The site on the bacterial glycine cleavage system H protein posed a problem of charge and solvation. Its strands and loops carry exposed carboxylates among tyrosine, proline and valine side chains, and a binder covering them has to compensate for the water it displaces.

Target sequence: MDPAQLKYSASHEWVAVEGETATLGISAFAVKQLTDLVYIELPAVGTQIKTGEPFGEVESVKAVSDLYAPVDGEVLEVNESLQDNLGVLSDDSFGEGWMLKIKLQDPSQVDSLMGQEAYKQHCATG

Starting antibody Fv: VH: QVQLVQSGAEVKKPGASVKVSCKASGYSITNVRMNWMRQAPGQGLEWMGWIQALKGKQTYADKFQGRVTFTLDTSISTAYMELSRLRSDDTAVYYCARGEEESLDRALVYWGQGTLVTVSS VL: DVVMTQSPLSLPVTLGQPASISCRSSQSLLRRGRPSLLHWYLQKPGQSPQLLIYLVSNRFSGVPDRFSGSGSGTDFTLKISRVEAEDVGVYYCMQVHRGRYTFGQGTKLEIK

A model of the two together, with the target as the first chain:
């Protein structure tokens, strides 16, 4: 996926929209901050996720971090292979490192997320 | 050895705010969630939420959303809990608690001594 | 949120007898390849809570081996093989799910 075409949350989740569905993951910046990832937990298919609420978690050797829903939706598909190959989160954060595919409850929610340039500035200022 | 030392007991009137401090000694508070719980007289433990400096993140239990604020001052290893618009049923002992540095079990290993907040007219 | 339900809520026990406390979650706490985030605490009279058992079955440092934890999924148990006077207090289970922490209601253990 092209990072320039994505939308981003302040907590570093990215969103790729296709019609009424979206793909979610975490940015390369977030993966770098976490360092060596050792565990991920994602919701089951059919789970309803709500903007700003945690939908899953990642663990590194040093810390636990929650994953926050950038938009409302229903989980359609989960990347089940991530637990067995967490390296793709750093190697291909915006491609094979995808986490969820969801049905958007309200596609207009995406309009309040950051584009790439706003997100880069968010990361630079802290 | 980590110790959590909380500020002293407080008596407040309904409608006021209270700010409880929790000072950590022996370790940094940057990577570990600092949790806040309360316990009303004769009642069980109730989780209020946590704050974590590493991600600049706070989470509040739904019951307290909009009334509670957690802050950190990492330069003095101190966490704060501020509860506003106090009611008589906010009378409780308030605890801070955290886990071990670099532990992923999320167990609450270190507990403050508790701070009694009494809300009475 | 996950609701934790303890049973019994009051547990009078004769010294030297076994005790058993149940904790049930409203949804499964299973984790892929990892123990459930399920912990047990004791609050002795007039004290802050203290950790007893973490990750279902691991005794915390200094906890006597008469304490044991077990369980999986939605059902968890704390056992005391022989109750001693120092075991008096309120026992809590606690779980963590999606960054949110939930305590059971507590089980008050008293010497009969």
């Amino acid at each position: 996926m092209d990072p320039a075409q994505l939308k981003y949350s302040a907590s570093h989740e990215w969103v790729a929209v296709e019609g009424e569905t979206a793909t979610l993951g975490i940015s390369a910046f977030a993966v770098k901050q976490l360092t060596d990832l050792v565990y991920i937990e994602l919701p089951a298919v059919g789970t309803q996720i709500k903007t700003g609420e945690p939908f899953g978690e990642v663990e590194s050797v040093k810390a636990v971090s929650d994953l926050y829903a950038p938009v409302d939706g229903e989980v359609l598909e989960v990347n089940e292979s991530l637990q067995d190959n967490l390296g793709v989160l750093s190697d291909d954060s915006f491609g094979e490192g995808w986490m969820l595919k969801i049905k958007l409850q309200d596609p207009s929610q995406v309009d309040s997320l950051m584009g790439q340039e706003a997100y880069k500035q968010h990361c630079a200022t802290g | 050895q980590v110790q959590l030392v909380q500020s002293g007991a407080e008596v407040k009137k309904p409608g006021a705010s209270v700010k409880v401090s929790c000072k950590a000694s022996g370790y940094s508070i940057t990577n570990v969630r600092m949790n806040w719980m309360r316990q009303a007289p004769g009642q069980g433990l109730e989780w209020m939420g946590w704050i974590q400096a590493l991600k600049g993140k706070q989470t509040y239990a739904d019951k307290f959303q909009g009334r509670v604020t957690f802050t950190l001052d990492t330069s003095i290893s101190t966490a704060y809990m501020e509860l506003s618009r106090l009611r008589s049923d906010d009378t409780a002992v308030y605890y801070c608690a955290r886990g071990e540095e670099e532990s992923l079990d999320r167990a609450l290993v270190y507990w403050g001594q508790g701070t009694l907040v009494t809300v009475s007219s | 949120d996950v609701v934790m339900t303890q049973s019994p809520l009051s547990l009078p026990v004769t010294l030297g007898q076994p005790a058993s406390i149940s904790c049930r979650s409203s949804q499964s706490l299973l984790r892929r390849g990892r123990p459930s985030l399920l912990h047990w605490y004791l609050q002795k009279p007039g004290q802050s809570p203290q950790l007893l058992i973490y990750l279902v079955s691991n005794r915390f440092s200094g906890v006597p081996d008469r304490f044991s934890g077990s369980g999986s999924g939605t059902d968890f148990t704390l056992k005391i093989s022989r109750v001693e006077a120092e075991d008096v207090g309120v026992y809590y289970c606690m779980q963590v799910h999606r960054g949110r922490y939930t305590f059971g209601q507590g089980t008050k253990l008293e010497i009969k």

All structures, and all judgments of whether a change helped, harmed or preserved binding, were computed rather than measured. HC and LC denote the antibody's heavy and light chains, with residues numbered sequentially along each.

The first design carried LC R32K, and its predicted binding was worse than that of the starting baseline. In CDR-L1, the arginine had rested against target Q83 and formed a salt bridge with D84. Lysine kept the charge, but the variant could not be placed reliably on the target, so the cause of the loss remained unclear.

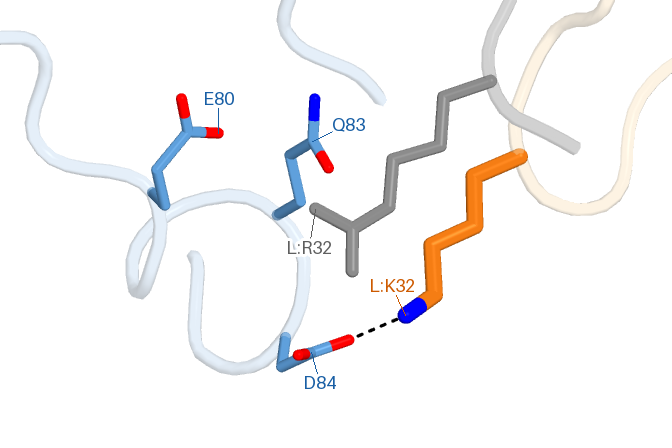
LC R32K is shown with the old side chain in gray, the new one in orange, and target E80, Q83 and D84 in blue. Each close-up shows one of several predicted models, with close polar atoms joined by dashes; some don't hold up in repeat predictions, and the text doesn't count them.

The LC R98I variant was predicted to bind far more strongly than the baseline. This CDR-L3 arginine had lain against target E41, P54, F55 and G56, with a salt bridge to E41 and a hydrogen bond to the F55 backbone. Isoleucine gave up both polar bonds but kept the packing and extended it to target P43, suggesting that a compact nonpolar group suited this proline-lined patch. Elsewhere, HC R33 gained a salt bridge to target E57, HC W50 met target P54 and HC L104 met target K62, while LC R34 lost its hydrogen bond to the target V38 backbone. This design became the baseline.

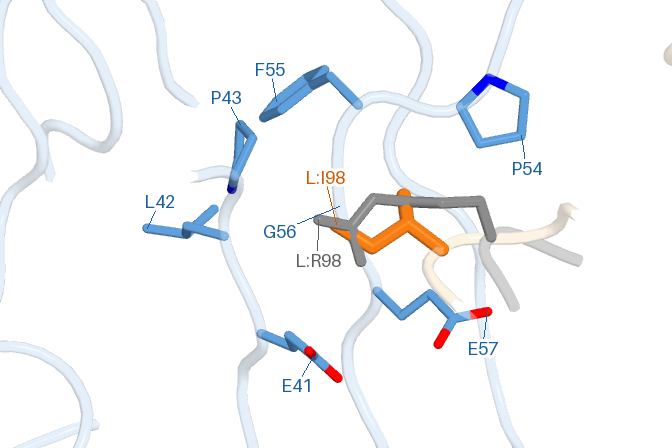
LC R98I is shown among target E41, P43, P54, F55 and G56.

In the model, LC R32M appeared to leave the antibody much worse at binding. Methionine is long and flexible but uncharged, and so could not replace the arginine's salt bridge to target D84. That was a plausible cause, although no dependable structure was available to confirm it.

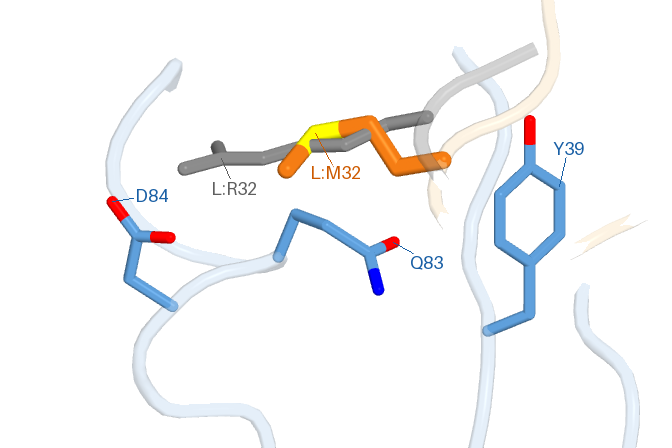
LC R32M is shown near target Y39, Q83 and D84.

For LC R31N combined with LC G99A, the predicted binding outlook was strongly negative. LC R31 had packed against target Y39 and paired with E59, while the LC G99 backbone had hydrogen-bonded to target E57. Asparagine lacks arginine's reach and charge, and alanine restricts backbone shapes open to glycine. The binding geometry was uncertain, and the two effects could not be separated.

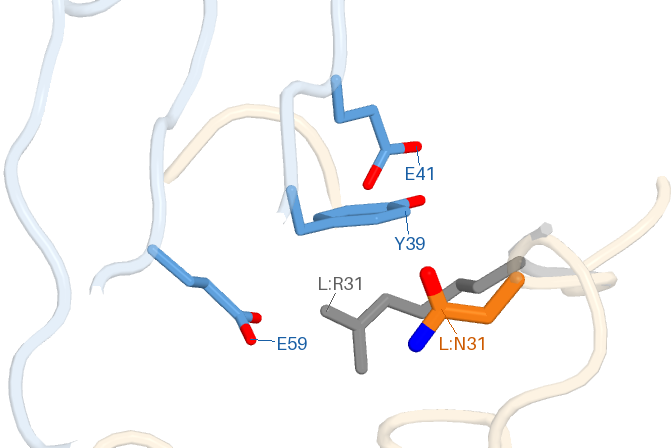
LC R31N is shown near target Y39, E41 and E59, with the variant laid onto the earlier design's pose.

Put briefly, the prediction for LC R34M was far worse binding. Methionine preserved this CDR-L1 position's contact with target Y39 but lost the salt bridge to E59. Packing against the tyrosine therefore seemed insufficient without a charge for the neighboring carboxylate.

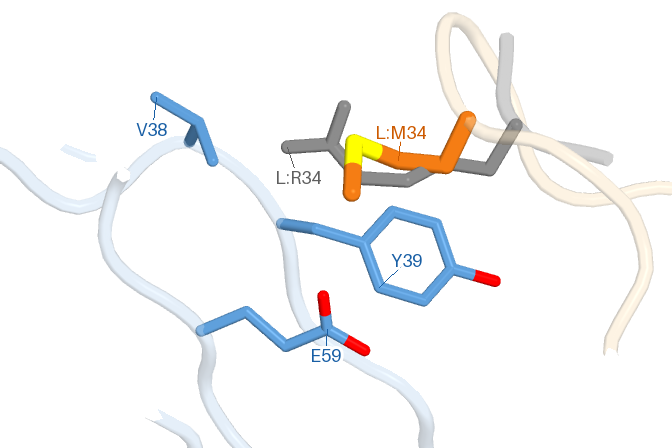
LC R34M is shown beside target V38, Y39 and E59.

After LC I98H, computed binding fell far below that of the baseline. Isoleucine had fitted against target E41, P43, P54, F55 and G56, whereas the histidine variant had no well-defined placement. A flat, polar ring may have matched this patch less well than a branched hydrocarbon.

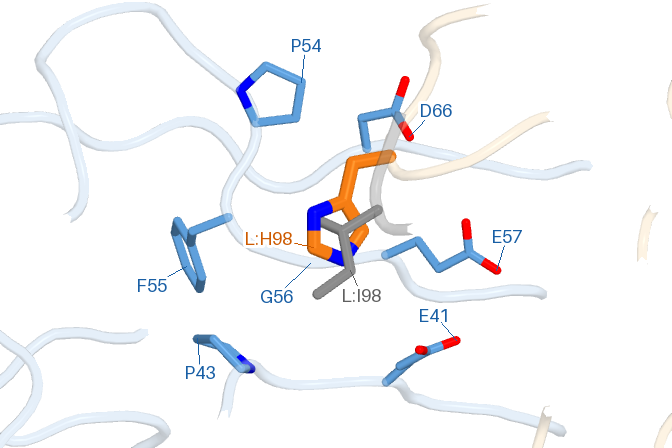
LC I98H is shown with target E41, P43, P54, F55 and G56.

The design pairing HC K57Q with LC G99K was expected to bind much less strongly than the baseline. The first change shortened and neutralized a CDR-H2 lysine that had leaned on target Y68. The second added a long side chain where the glycine backbone had bonded to target E57. The modelled complex was too uncertain to assign the loss to either.

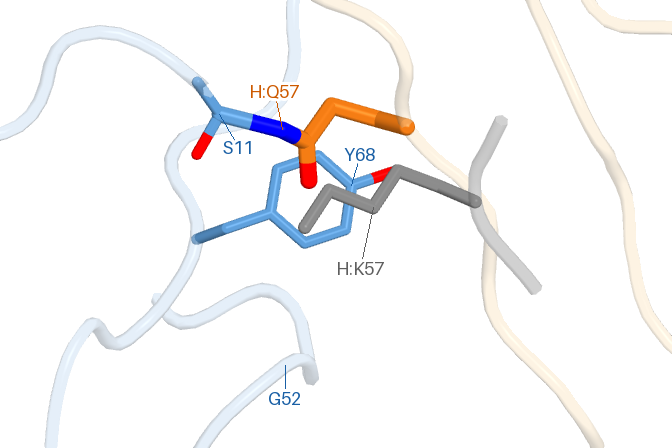
HC K57Q is shown near target S11, G52 and Y68.

HC R33A appeared to weaken binding in the model. The CDR-H1 arginine had bridged target E57 and D66, and alanine made no lasting contact. HC R106 gained a salt bridge to target D66 but lost the one to E59, while new packing arose between HC W50 and target Y68 and between LC R34 and target E59. These adjustments apparently did not make up for the missing charge.

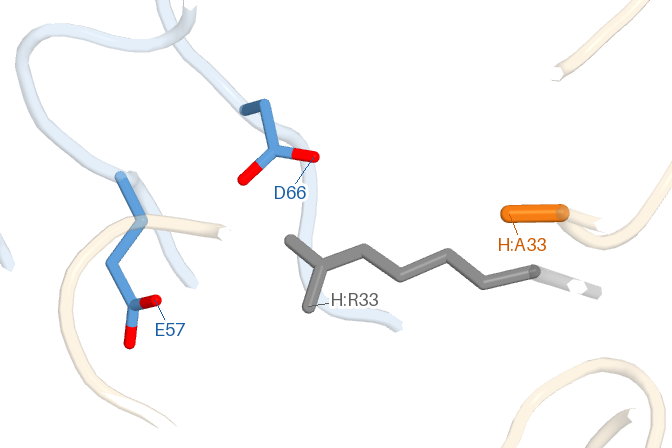
HC R33A is shown with target E57 and D66.

The computed outlook for HC R33H together with LC R34W was very unfavorable. Both changes removed salt-bridging arginines, the first from target E57 and D66 and the second from target E59. Largely neutral rings would be poor substitutes beside these acids, consistent with the earlier single changes, but no trustworthy geometry emerged to show their separate roles.

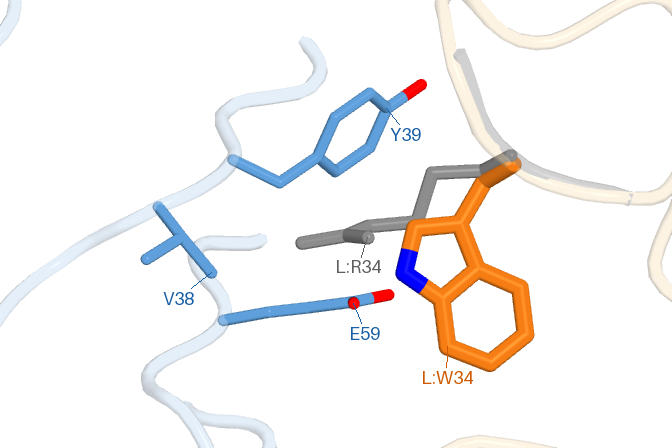
LC R34W is shown near target V38, Y39 and E59, with the variant superimposed on the earlier design's pose.

In short, LC R31Q was predicted to be far worse than the baseline. The arginine had contacted target Y39 and E59, and the variant's contacts could not be established. Glutamine is longer than the asparagine tried earlier but equally neutral, which pointed to a need for arginine's charge, its reach or both.

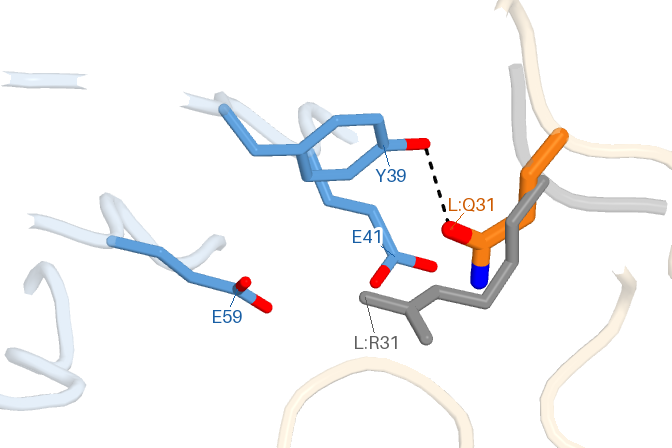
LC R31Q is shown beside target Y39, E41 and E59.

With HC Q52K and LC R32K together, predicted binding was better than that of the baseline. HC Q52 in CDR-H2 had only grazed target D66 and Y68, whereas lysine formed a salt bridge with D66. LC K32 retained the arginine's contacts with target Q83 and D84. The new ion pair offered a possible explanation, but HC Q52K was never tested alone, and LC R32K had been unfavorable alone in a different background. Both changes were carried forward.

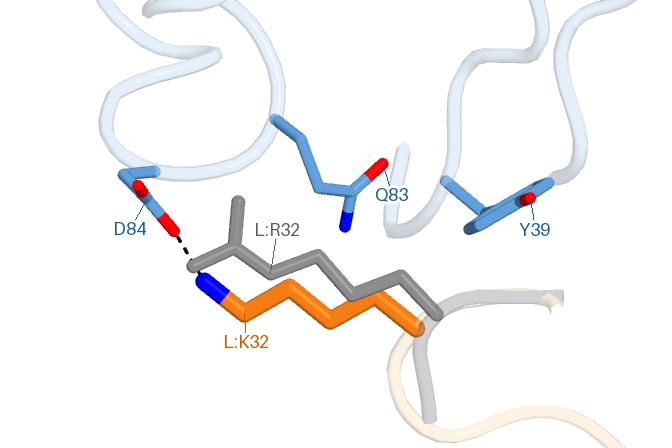
LC R32K is shown with target Y39, Q83 and D84.

The HC K55Y variant was computed to bind more strongly than this new baseline. The CDR-H2 lysine had scarcely reached target A10, while tyrosine settled against both A10 and S11, probably because its ring offered the loop a broader surface. HC E102 in CDR-H3 also gained packing with target A63 and a hydrogen bond between its backbone and that of target V64. The change joined the baseline.

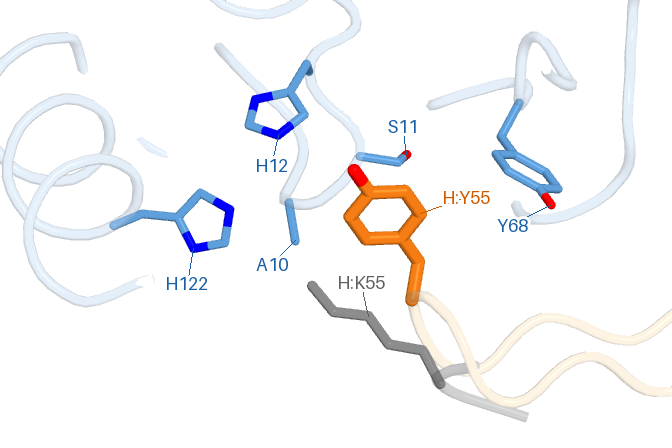
HC K55Y is shown near target A10, S11, H12 and Y68.

In the model, HC Q58K left binding about the same. Glutamine and lysine alike only brushed target G52 and E53 from CDR-H2, and the added charge formed no salt bridge with the nearby glutamate. The baseline kept its glutamine.

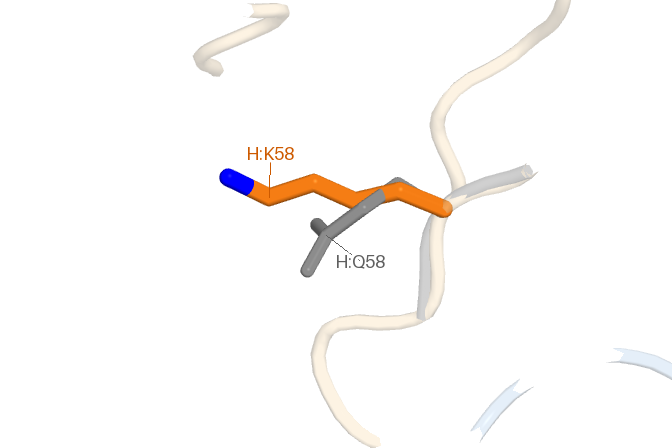
HC Q58K is shown with no target residue close enough to be drawn.

The predicted effect of HC Y55S on binding was negative. Serine lost the tyrosine's packing against target A10 and S11 and made only marginal contact with Y68. HC K57 also lost contact with target G52, and HC E102 with target A63 and V64. The ring thus seemed to support neighboring contacts as well as its own.

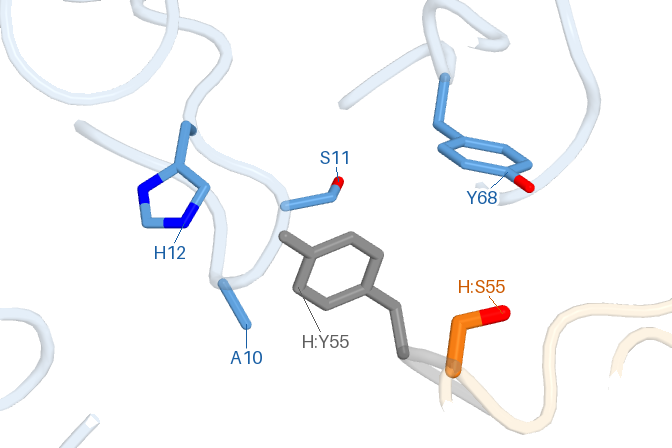
HC Y55S is shown with target A10, S11, H12 and Y68.

In a word, the binding prediction for HC R106K was worse. The CDR-H3 arginine had paired with target E57 and E59 and rested on V64, but lysine kept only the E57 salt bridge. LC R31 gained a bridge to target E57 as HC R33 lost its own. The HC E102 hydrogen bond to target V64 and the LC H97 contact with target E41 also disappeared. Arginine's broad guanidinium group probably spanned the adjacent acids better than lysine's ammonium group, and it was retained.

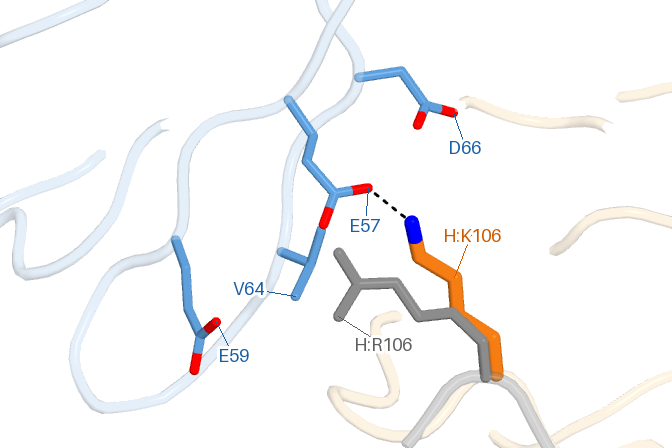
HC R106K is shown among target E57, E59, V64 and D66.

The best design overall carried HC Q52K, HC K55Y, LC R32K and LC R98I. Its interface was modelled with confidence, and it was predicted to bind far better than the start.

Final sequence: VH: QVQLVQSGAEVKKPGASVKVSCKASGYSITNVRMNWMRQAPGQGLEWMGWIKALYGKQTYADKFQGRVTFTLDTSISTAYMELSRLRSDDTAVYYCARGEEESLDRALVYWGQGTLVTVSS VL: DVVMTQSPLSLPVTLGQPASISCRSSQSLLRKGRPSLLHWYLQKPGQSPQLLIYLVSNRFSGVPDRFSGSGSGTDFTLKISRVEAEDVGVYYCMQVHIGRYTFGQGTKLEIK

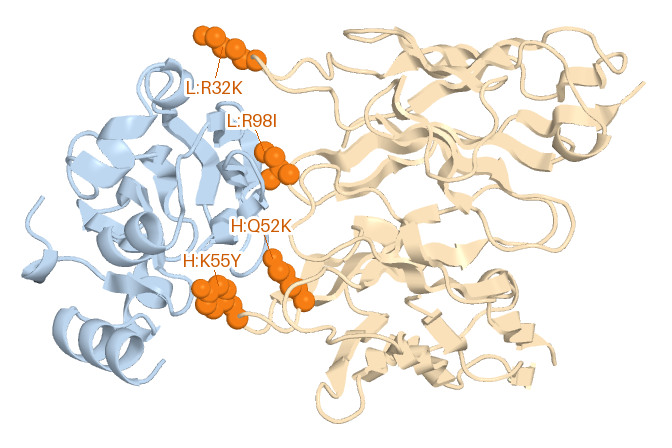
The whole final complex is shown with the target in pale blue, the binder in pale orange and the side chains that differ from the start as orange spheres.

Overall, the predictions favored positive side chains placed to pair directly with the target's acids. These were arginines at LC 31 and LC 34 against target Y39 and E59, at HC 33 between target E57 and D66, and at HC 106 between target E57 and E59. Lysines at HC 52 and LC 32, favored as a pair, met target D66 and D84. Elsewhere, packing was preferred to charge, with isoleucine at LC 98 on the target P43 and P54 patch and tyrosine at HC 55 against target A10 and S11.

The predictions argued against neutralizing the salt bridges to target E57, E59, D66 and D84, and against lysine at HC 106, polar residues at LC 98 and a small side chain at HC 55. They suggested keeping LC G99 and HC K57, although these were altered only in combinations, and they showed no benefit from added charge at the marginally contacting HC 58.